# Minibinder design review: a type I restriction modification specificity protein

The target is a type I restriction modification DNA specificity domain-containing protein from the Terrabacteria group.

Target sequence: MKLLDICEAIVDCPHSTAKDEGKGYPLIRTPNIGKGRLKFDGVHRVSEQVYNQRNERAVPQAGDLILAREAPVGNVAIIRQGQQVCLGQRTVLIKPNKKYVDPDFLVYYLLSPELQHKLLSSSNGATVSHLNMSSIRSLEVQVPGIDVQKRIGAILARIDDKIELNAAINENLQPLAA

Starting binder: DWYDDDYDYDDDDDYYRRYRRNRGDYEYERRRLSRRRLAYLKEFLAQGEIDRDIGLLILENPHFDGFD

The two are predicted to dock like this:
């Protein structure tokens, strides 16, 4: 089956540069797309008006994924509760259909070596540096039953929660030790 | 030829020039993350903090999270 078959929508970003206004809503550019999680350090920000304009095609919601079409090509991250974002250039919004696929499972499945190879390889075997929309939508996927997906997704998300918690603890220990 | 017909980005962002120059640093970050995830998976299994059957499935199946 194809990635599009298990999603509600796969929607390209606006193809314009939004100026960093320094305040307001996060603008997710490809450096903000980690391997599973969004990175907000130094994130560009836009006004509510720009946020609404950029979200006209589809509103990014918790449980949606954001995929980098390039730089670094193939990175994908899940939007978590409370993250109100809009998309910068070279990104794609993936809205999973929760009837068929668990969002936490999907983000880590797409990051697997097998799926990264399928996504990033041309028909001639060369590694691509840019993903077109047809390649993303037509990506061949094979997923276990939804209950197995939820169990796998929960474990992988818990691992990343631990990594983030330990990183936050380490950043705060230096002031306490001084 | 990897261009497609919806590729018409406004290239007013210096990040992409810097990315091309520093591509090796981004690949190093990827490898470090995968090792850290594997270590925590093994820790959770050893401590009985997760479903053992699913944890072993993830550990033994390269289809998930770049555990290679």
């Amino acid at each position: 089956m194809k990635l599009l078959d298990i999603c509600e929508a796969i929607v390209d970003c606006p193809h314009s540069t939004a100026k960093d206004e320094g305040k307001g809503y996060p603008l997710i550019r490809t450096p903000n797309i980690g391997k599973g999680r969004l990175k907000f350090d130094g994130v560009h920000r836009v006004s509510e008006q720009v946020y609404n304009q950029r979200n006209e095609r589809a509103v990014p919601q918790a449980g949606d994924l954001i995929l980098a079409r390039e730089a670094p090509v193939g990175n994908v991250a899940i939007i978590r509760q409370g993250q109100q974002v809009c998309l910068g250039q070279r990104t794609v919004l993936i809205k999973p259909n929760k009837k068929y696929v668990d969002p936490d499972f999907l983000v880590y499945y797409l990051l697997s070596p097998e799926l990264q190879h399928k996504l990033l390889s041309s028909s001639n075997g060369a590694t691509v540096s840019h993903l077109n929309m047809s390649s993303i939508r037509s990506l061949e996927v094979q997923v276990p039953g939804i209950d197995v997906q939820k169990r796998i997704g929960a474990i992988l998300a818990r691992i990343d929660d631990k990594i983030e918690l330990n990183a936050a603890i380490n950043e705060n220990l230096q002031p306490l030790a001084a | 030829d990897w261009y497609d017909d919806d590729y018409d980005y406004d290239d007013d962002d210096d990040y992409y020039r810097r990315y091309r120059r520093n591509r090796g640093d981004y690949e190093y970050e990827r490898r470090r993350l995968s090792r850290r995830r594997l270590a925590y998976l093994k820790e959770f299994l050893a401590q009985g903090e997760i479903d053992r059957d699913i944890g072993l499935l993830i550990l033994e199946n390269p289809h998930f999270d770049g555990f290679d």

All structures here are predicted, and each verdict on binding is computed from them rather than measured.

## The acidic N-terminal loop and the start of helix 1

D12I+L33A alters the binder's loop residue D12, which has no stable partner, and L33 in helix 1, which grazes target K35 and I163. Checked in silico, the pair looks like a downgrade, so the starting design remains the current lead. The variant cannot be placed reliably on the target, and the sparse original contacts do not explain why.

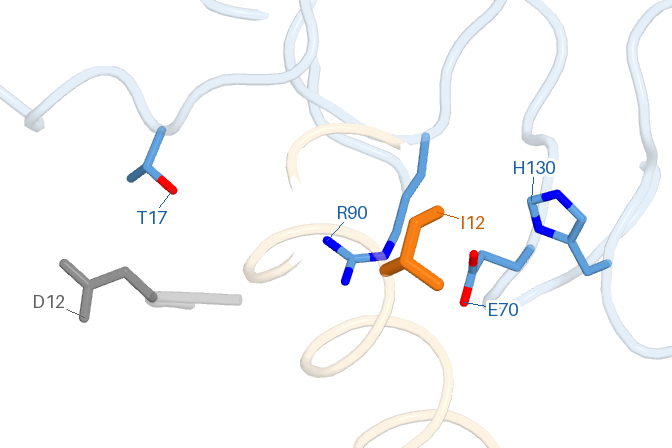
D12I overlaid on the earlier pose, with the old side chain gray, the new one orange, and target T17, E70, R90 and H130 blue. Throughout, dashed lines are the polar contacts of just the one model drawn; the text follows the consensus of the predictions, so the two can differ.

W2F+Y16L replaces the binder's W2, an unengaged loop residue, and Y16 in helix 1, which hydrogen-bonds to target T30 and rests against A71 and R90. With both, the modelled complex seems about as tightly bound, and neither is kept. F2 meets target P14 and R57, while L16 only brushes E70 and A71. A gain at one site may offset a loss at the other.

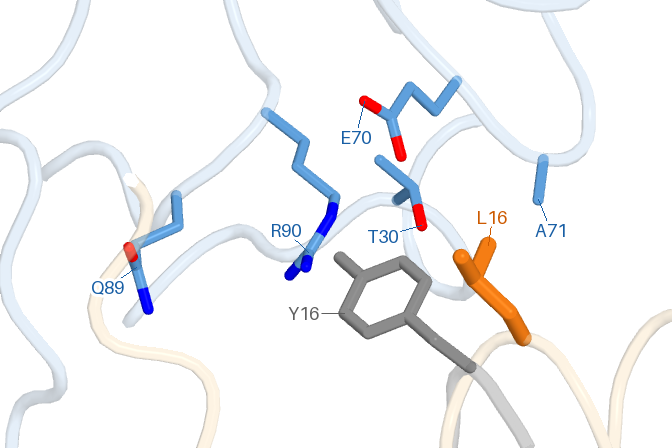
Y16L beside target T30, E70, A71, Q89 and R90.

W2E+Y15L+R30L changes W2 and two helix 1 residues. Binder Y15 lies against target P31 and A71 and hydrogen-bonds to the A71 backbone, while binder R30 leans on the like-charged target K35. Once these are in place, the binder is predicted to bind much as before, so the current lead stands. E2 finds no partner, L15 contacts target R29 and P31, and L30 still touches K35. Relief of repulsion may balance lost hydrogen bonds, including the one from binder Y16 to target T30.

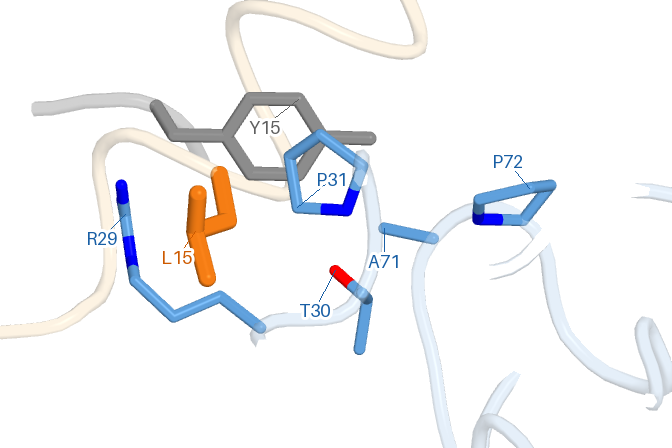
Y15L among target R29, T30, P31, A71 and P72.

Y15D alone removes the same ring from target P31 and A71. In silico it looks like an upgrade, and it becomes the current lead. D15 keeps the contact with target P31 and forms a salt bridge with R29. Leucine reaches both residues without an evident benefit, so charge pairing is the likely source of the gain.

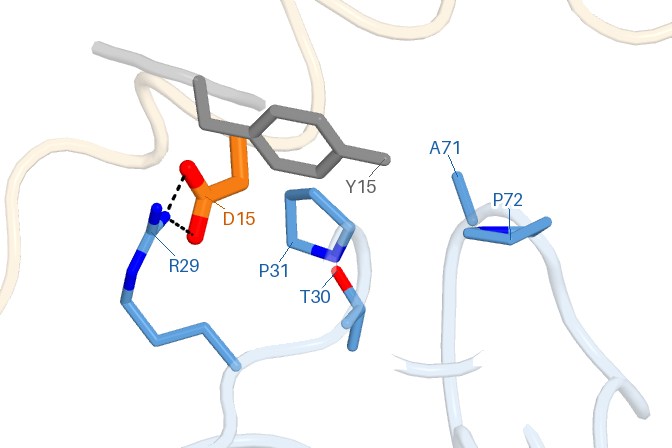
Y15D among target R29, T30, P31, A71 and P72.

D11W+E49D alters two binder loops. D11 hydrogen-bonds to target Q89 and pairs with R90, while E49 holds target R158 through a salt bridge and a backbone hydrogen bond. With this pair, the predicted complex seems more loosely bound, and the variant is dropped. D49 preserves both links, but W11 trades its polar partners for target V128, and binder Y9 slips off target H15 and Q89. That points toward the tryptophan, although it is not tested alone.

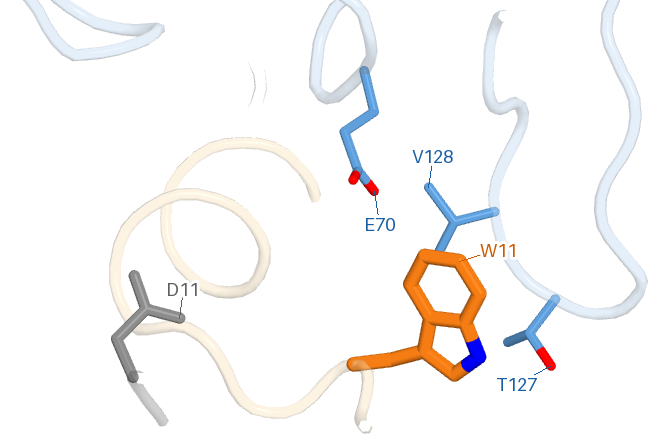
D11W near target E70, T127 and V128, with the old binder overlaid on the new pose.

## The helices and their flanking loops

R37P+D65E+F67Y spans helix 1 and the C-terminal loop. Binder R37 hydrogen-bonds to the backbone of target K35, lies along I159 and I163, and pairs with D160. Binder D65 skims target S112 and P113, and binder F67 sits on target L156. Once these substitutions are made, the binder is expected to bind far more loosely, and they are discarded. No dependable bound arrangement emerges. Proline plausibly disrupts the helix while removing arginine's contacts, but its share cannot be separated out.

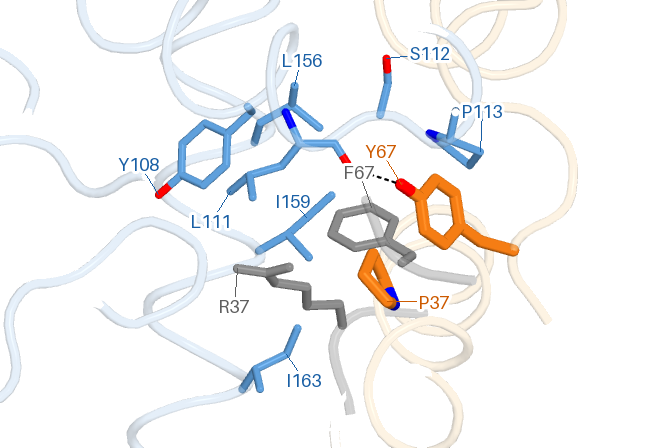
R37P and F67Y with target residues including Y108, L156, I159 and I163.

D1E+Y9W+I58A changes the binder's D1, which grazes target R57; its loop residue Y9, nestled among target H15, Q89, R90 and H130; and its helix 2 residue I58, which covers target I152, I155 and L156. The computational check shows a large downgrade, leaving the current lead in place. The model gives no trustworthy placement. Tryptophan may crowd the tyrosine's site, alanine may leave the hydrophobic patch uncovered, or both.

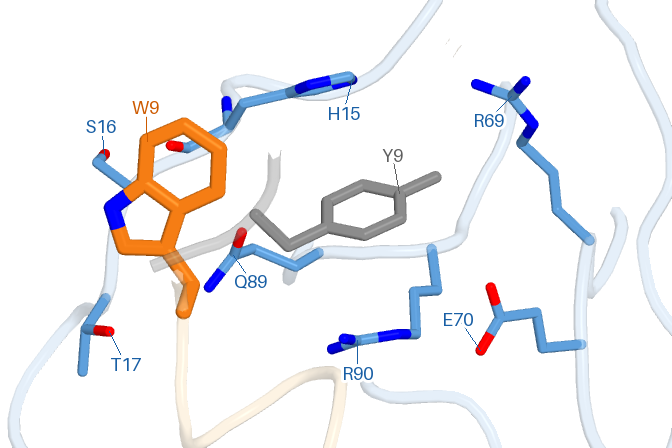
Y9W overlaid on the earlier pose, near target residues including H15, R69, Q89 and R90.

E29R reverses a charge in helix 1. Binder E29 pairs with target K39 in the starting design but has no persistent contact in the current lead. With E29R, the modelled complex seems looser, so glutamate stays. The arginine finds no partner either, and binder R30 now sits close to the like charge of target K35. Extra positive charge near these lysines may be unfavorable, though no direct contact accounts for the result.

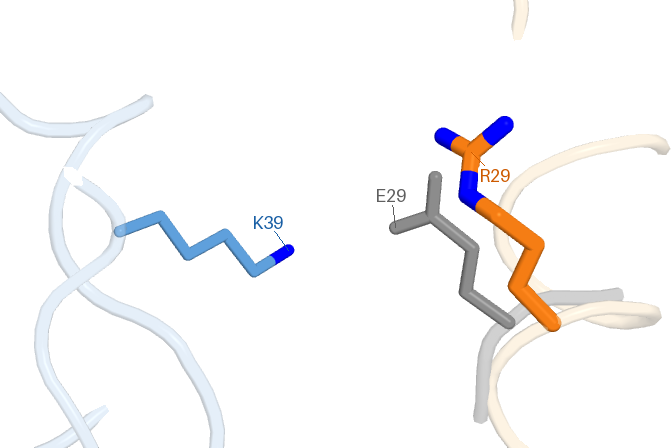
E29R and target K39.

D1S+D53E+D65L replaces three binder aspartates: D1, at the edge of target R57; D53, unpartnered in helix 2; and D65, lightly touching target S112 and P113. Once they are replaced, the binder is predicted to bind more tightly, and this variant becomes the current lead. S1 is unengaged, E53 forms a salt bridge with target R151, and L65 brushes target L156 and I159. Glutamate's longer reach and leucine's fit to a nonpolar surface could both help, but no substitution is isolated.

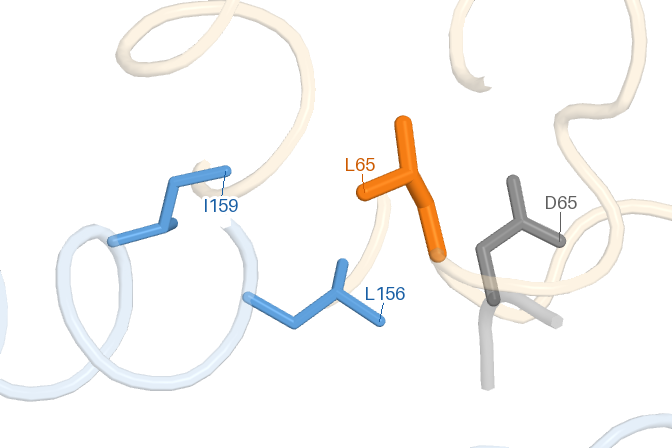
D65L beside target L156 and I159.

## Aromatic packing and neighboring charges

F44V+E49R changes the binder's F44 in helix 1, which spreads across target R158, I159 and K162, and its E49, the salt-bridge partner of target R158. Checked in silico, this looks like a downgrade and is not carried forward. V44 makes no lasting contact, and R49 keeps only the backbone hydrogen bond. Lost packing and lost charge pairing probably outweigh a new salt bridge from binder E43 to target K162.

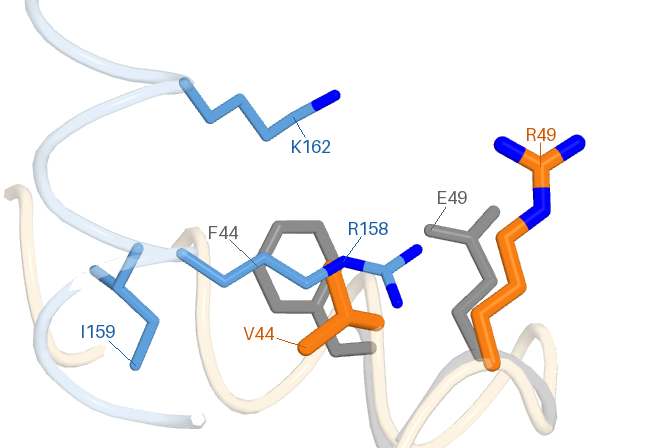
F44V and E49R facing target R158, I159 and K162.

Y19W enlarges a helix 1 ring that rests on target A71 and P72. With it, the predicted complex seems about as tightly bound, and tyrosine stays. W19 touches the same two residues, suggesting that this small patch has little more to offer a larger ring. Elsewhere, binder D11 regains a salt bridge with target R90, without a clear net benefit.

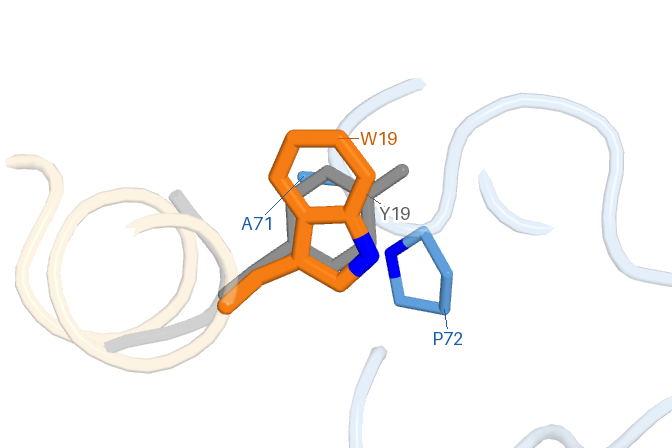
Y19W against target A71 and P72.

R36L+L57Y+H63R alters the binder's R36 in helix 1, lying on target I163; its L57 in helix 2, just reaching target I152; and its loop residue H63, against target S112. Once all three are introduced, computed binding is much as before, and the current lead is unchanged. Each new residue keeps its predecessor's partner, with Y57 making fuller contact, and binder F64 picks up target Y109. These positions appear tolerant, unless opposing effects cancel.

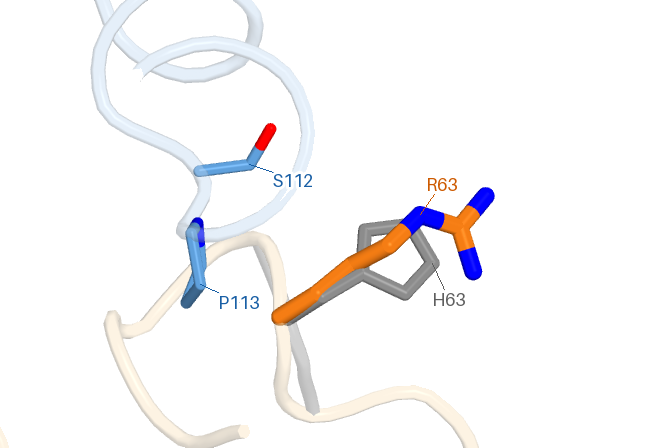
H63R beside target S112 and P113.

R36D+F44Q changes binder R36, on target I163, and binder F44, across target R158, I159 and K162. In silico the pair looks like a downgrade, and it is set aside. D36 still touches target I163, but Q44 exchanges broad packing for a hydrogen bond to target R158, which loses its bond to the backbone of binder E49. Both variants lacking F44 fare worse, suggesting that the ring matters, though each carries another substitution.

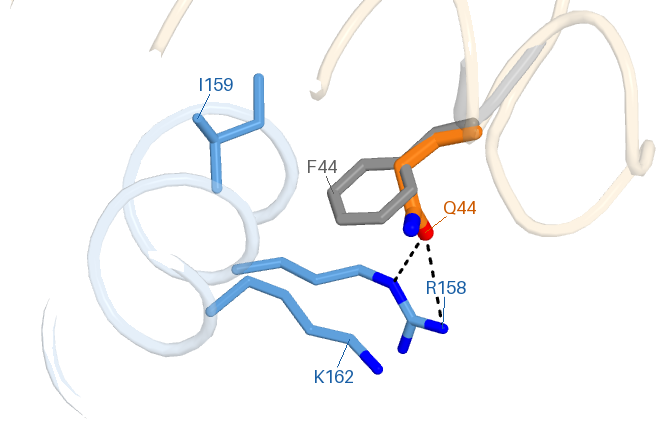
F44Q facing target R158, I159 and K162.

## Loop contacts near target R90 and S112

D13S+H63G shortens two binder loop residues: D13, now paired with target R90, and H63, resting on target S112. With both, the modelled complex seems more tightly bound, and the variant becomes the current lead. S13 only grazes target R90, and G63 skims S112 and P113. Meanwhile, binder D5 gives up a hydrogen bond to target H15, settles against N132 and M133, and bonds to the M133 backbone. The lighter local contacts do not explain the gain; smaller residues may let the loops sit more favorably.

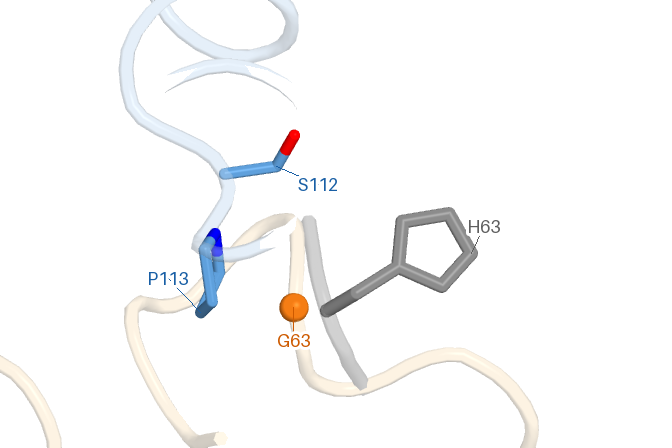
H63G beside target S112 and P113.

S13Q lengthens the binder serine that grazes target R90. Once it is substituted, the binder is expected to bind about as before, so serine is retained. Q13 touches target R90 just as lightly. Binder D5 loses its contacts with target N132 and M133 at no evident cost, which argues against those contacts alone explaining the preceding gain.

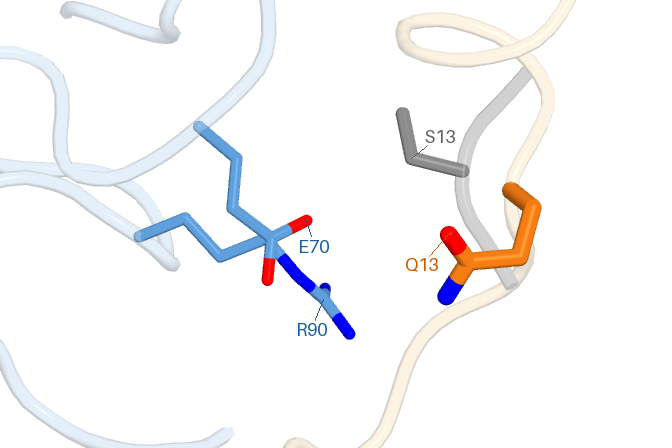
S13Q near target E70 and R90.

## The interface as a whole

The best design carries D1S+D13S+Y15D+D53E+H63G+D65L. It is predicted to bind far better than the starting design, and its interface is modelled with confidence.

Final binder: SWYDDDYDYDDDSDDYRRYRRNRGDYEYERRRLSRRRLAYLKEFLAQGEIDREIGLLILENPGFLGFD

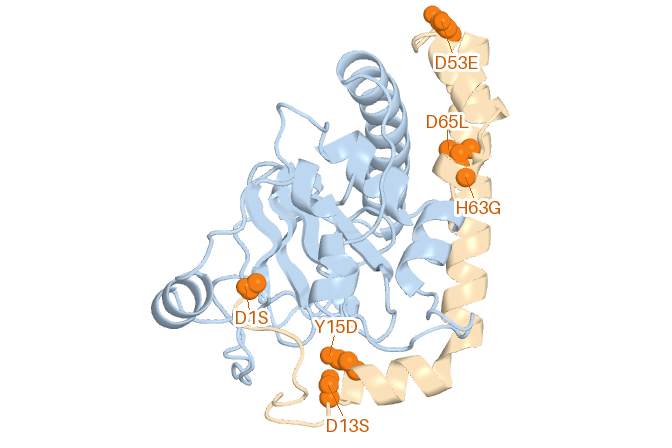
The final complex, with the target pale blue, the binder pale orange, and side chains that differ from the start as orange spheres.

The predictions favor acidic side chains facing the target's arginines. Binder D15 against target R29 is the only gain traced to a single substitution. The pattern recurs with binder D4, D5, D11 and E49, which meet target R137, R69, R90 and R158 respectively, and with binder D51 and E53 at target R151.

They also favor substantial hydrophobic side chains along the target helix bearing I152, I155, L156 and I159, supplied by binder L41, F44, I50, I54, I58 and F64. Binder R37 adds both packing and a salt bridge to target D160. In the N-terminal loop, the preferred models retain Y9 against target H15, Q89 and R90, with binder D10 hydrogen-bonding to target T17 and Q89.

Binder positions 13, 19, 57 and 63 appear more permissive. The predictions disfavor arginine at binder position 29. On the less direct evidence of combined substitutions, they also caution against proline at 37, tryptophan at 9 or 11, smaller side chains at 44 or 58, a positive charge at 49, and D12I+L33A.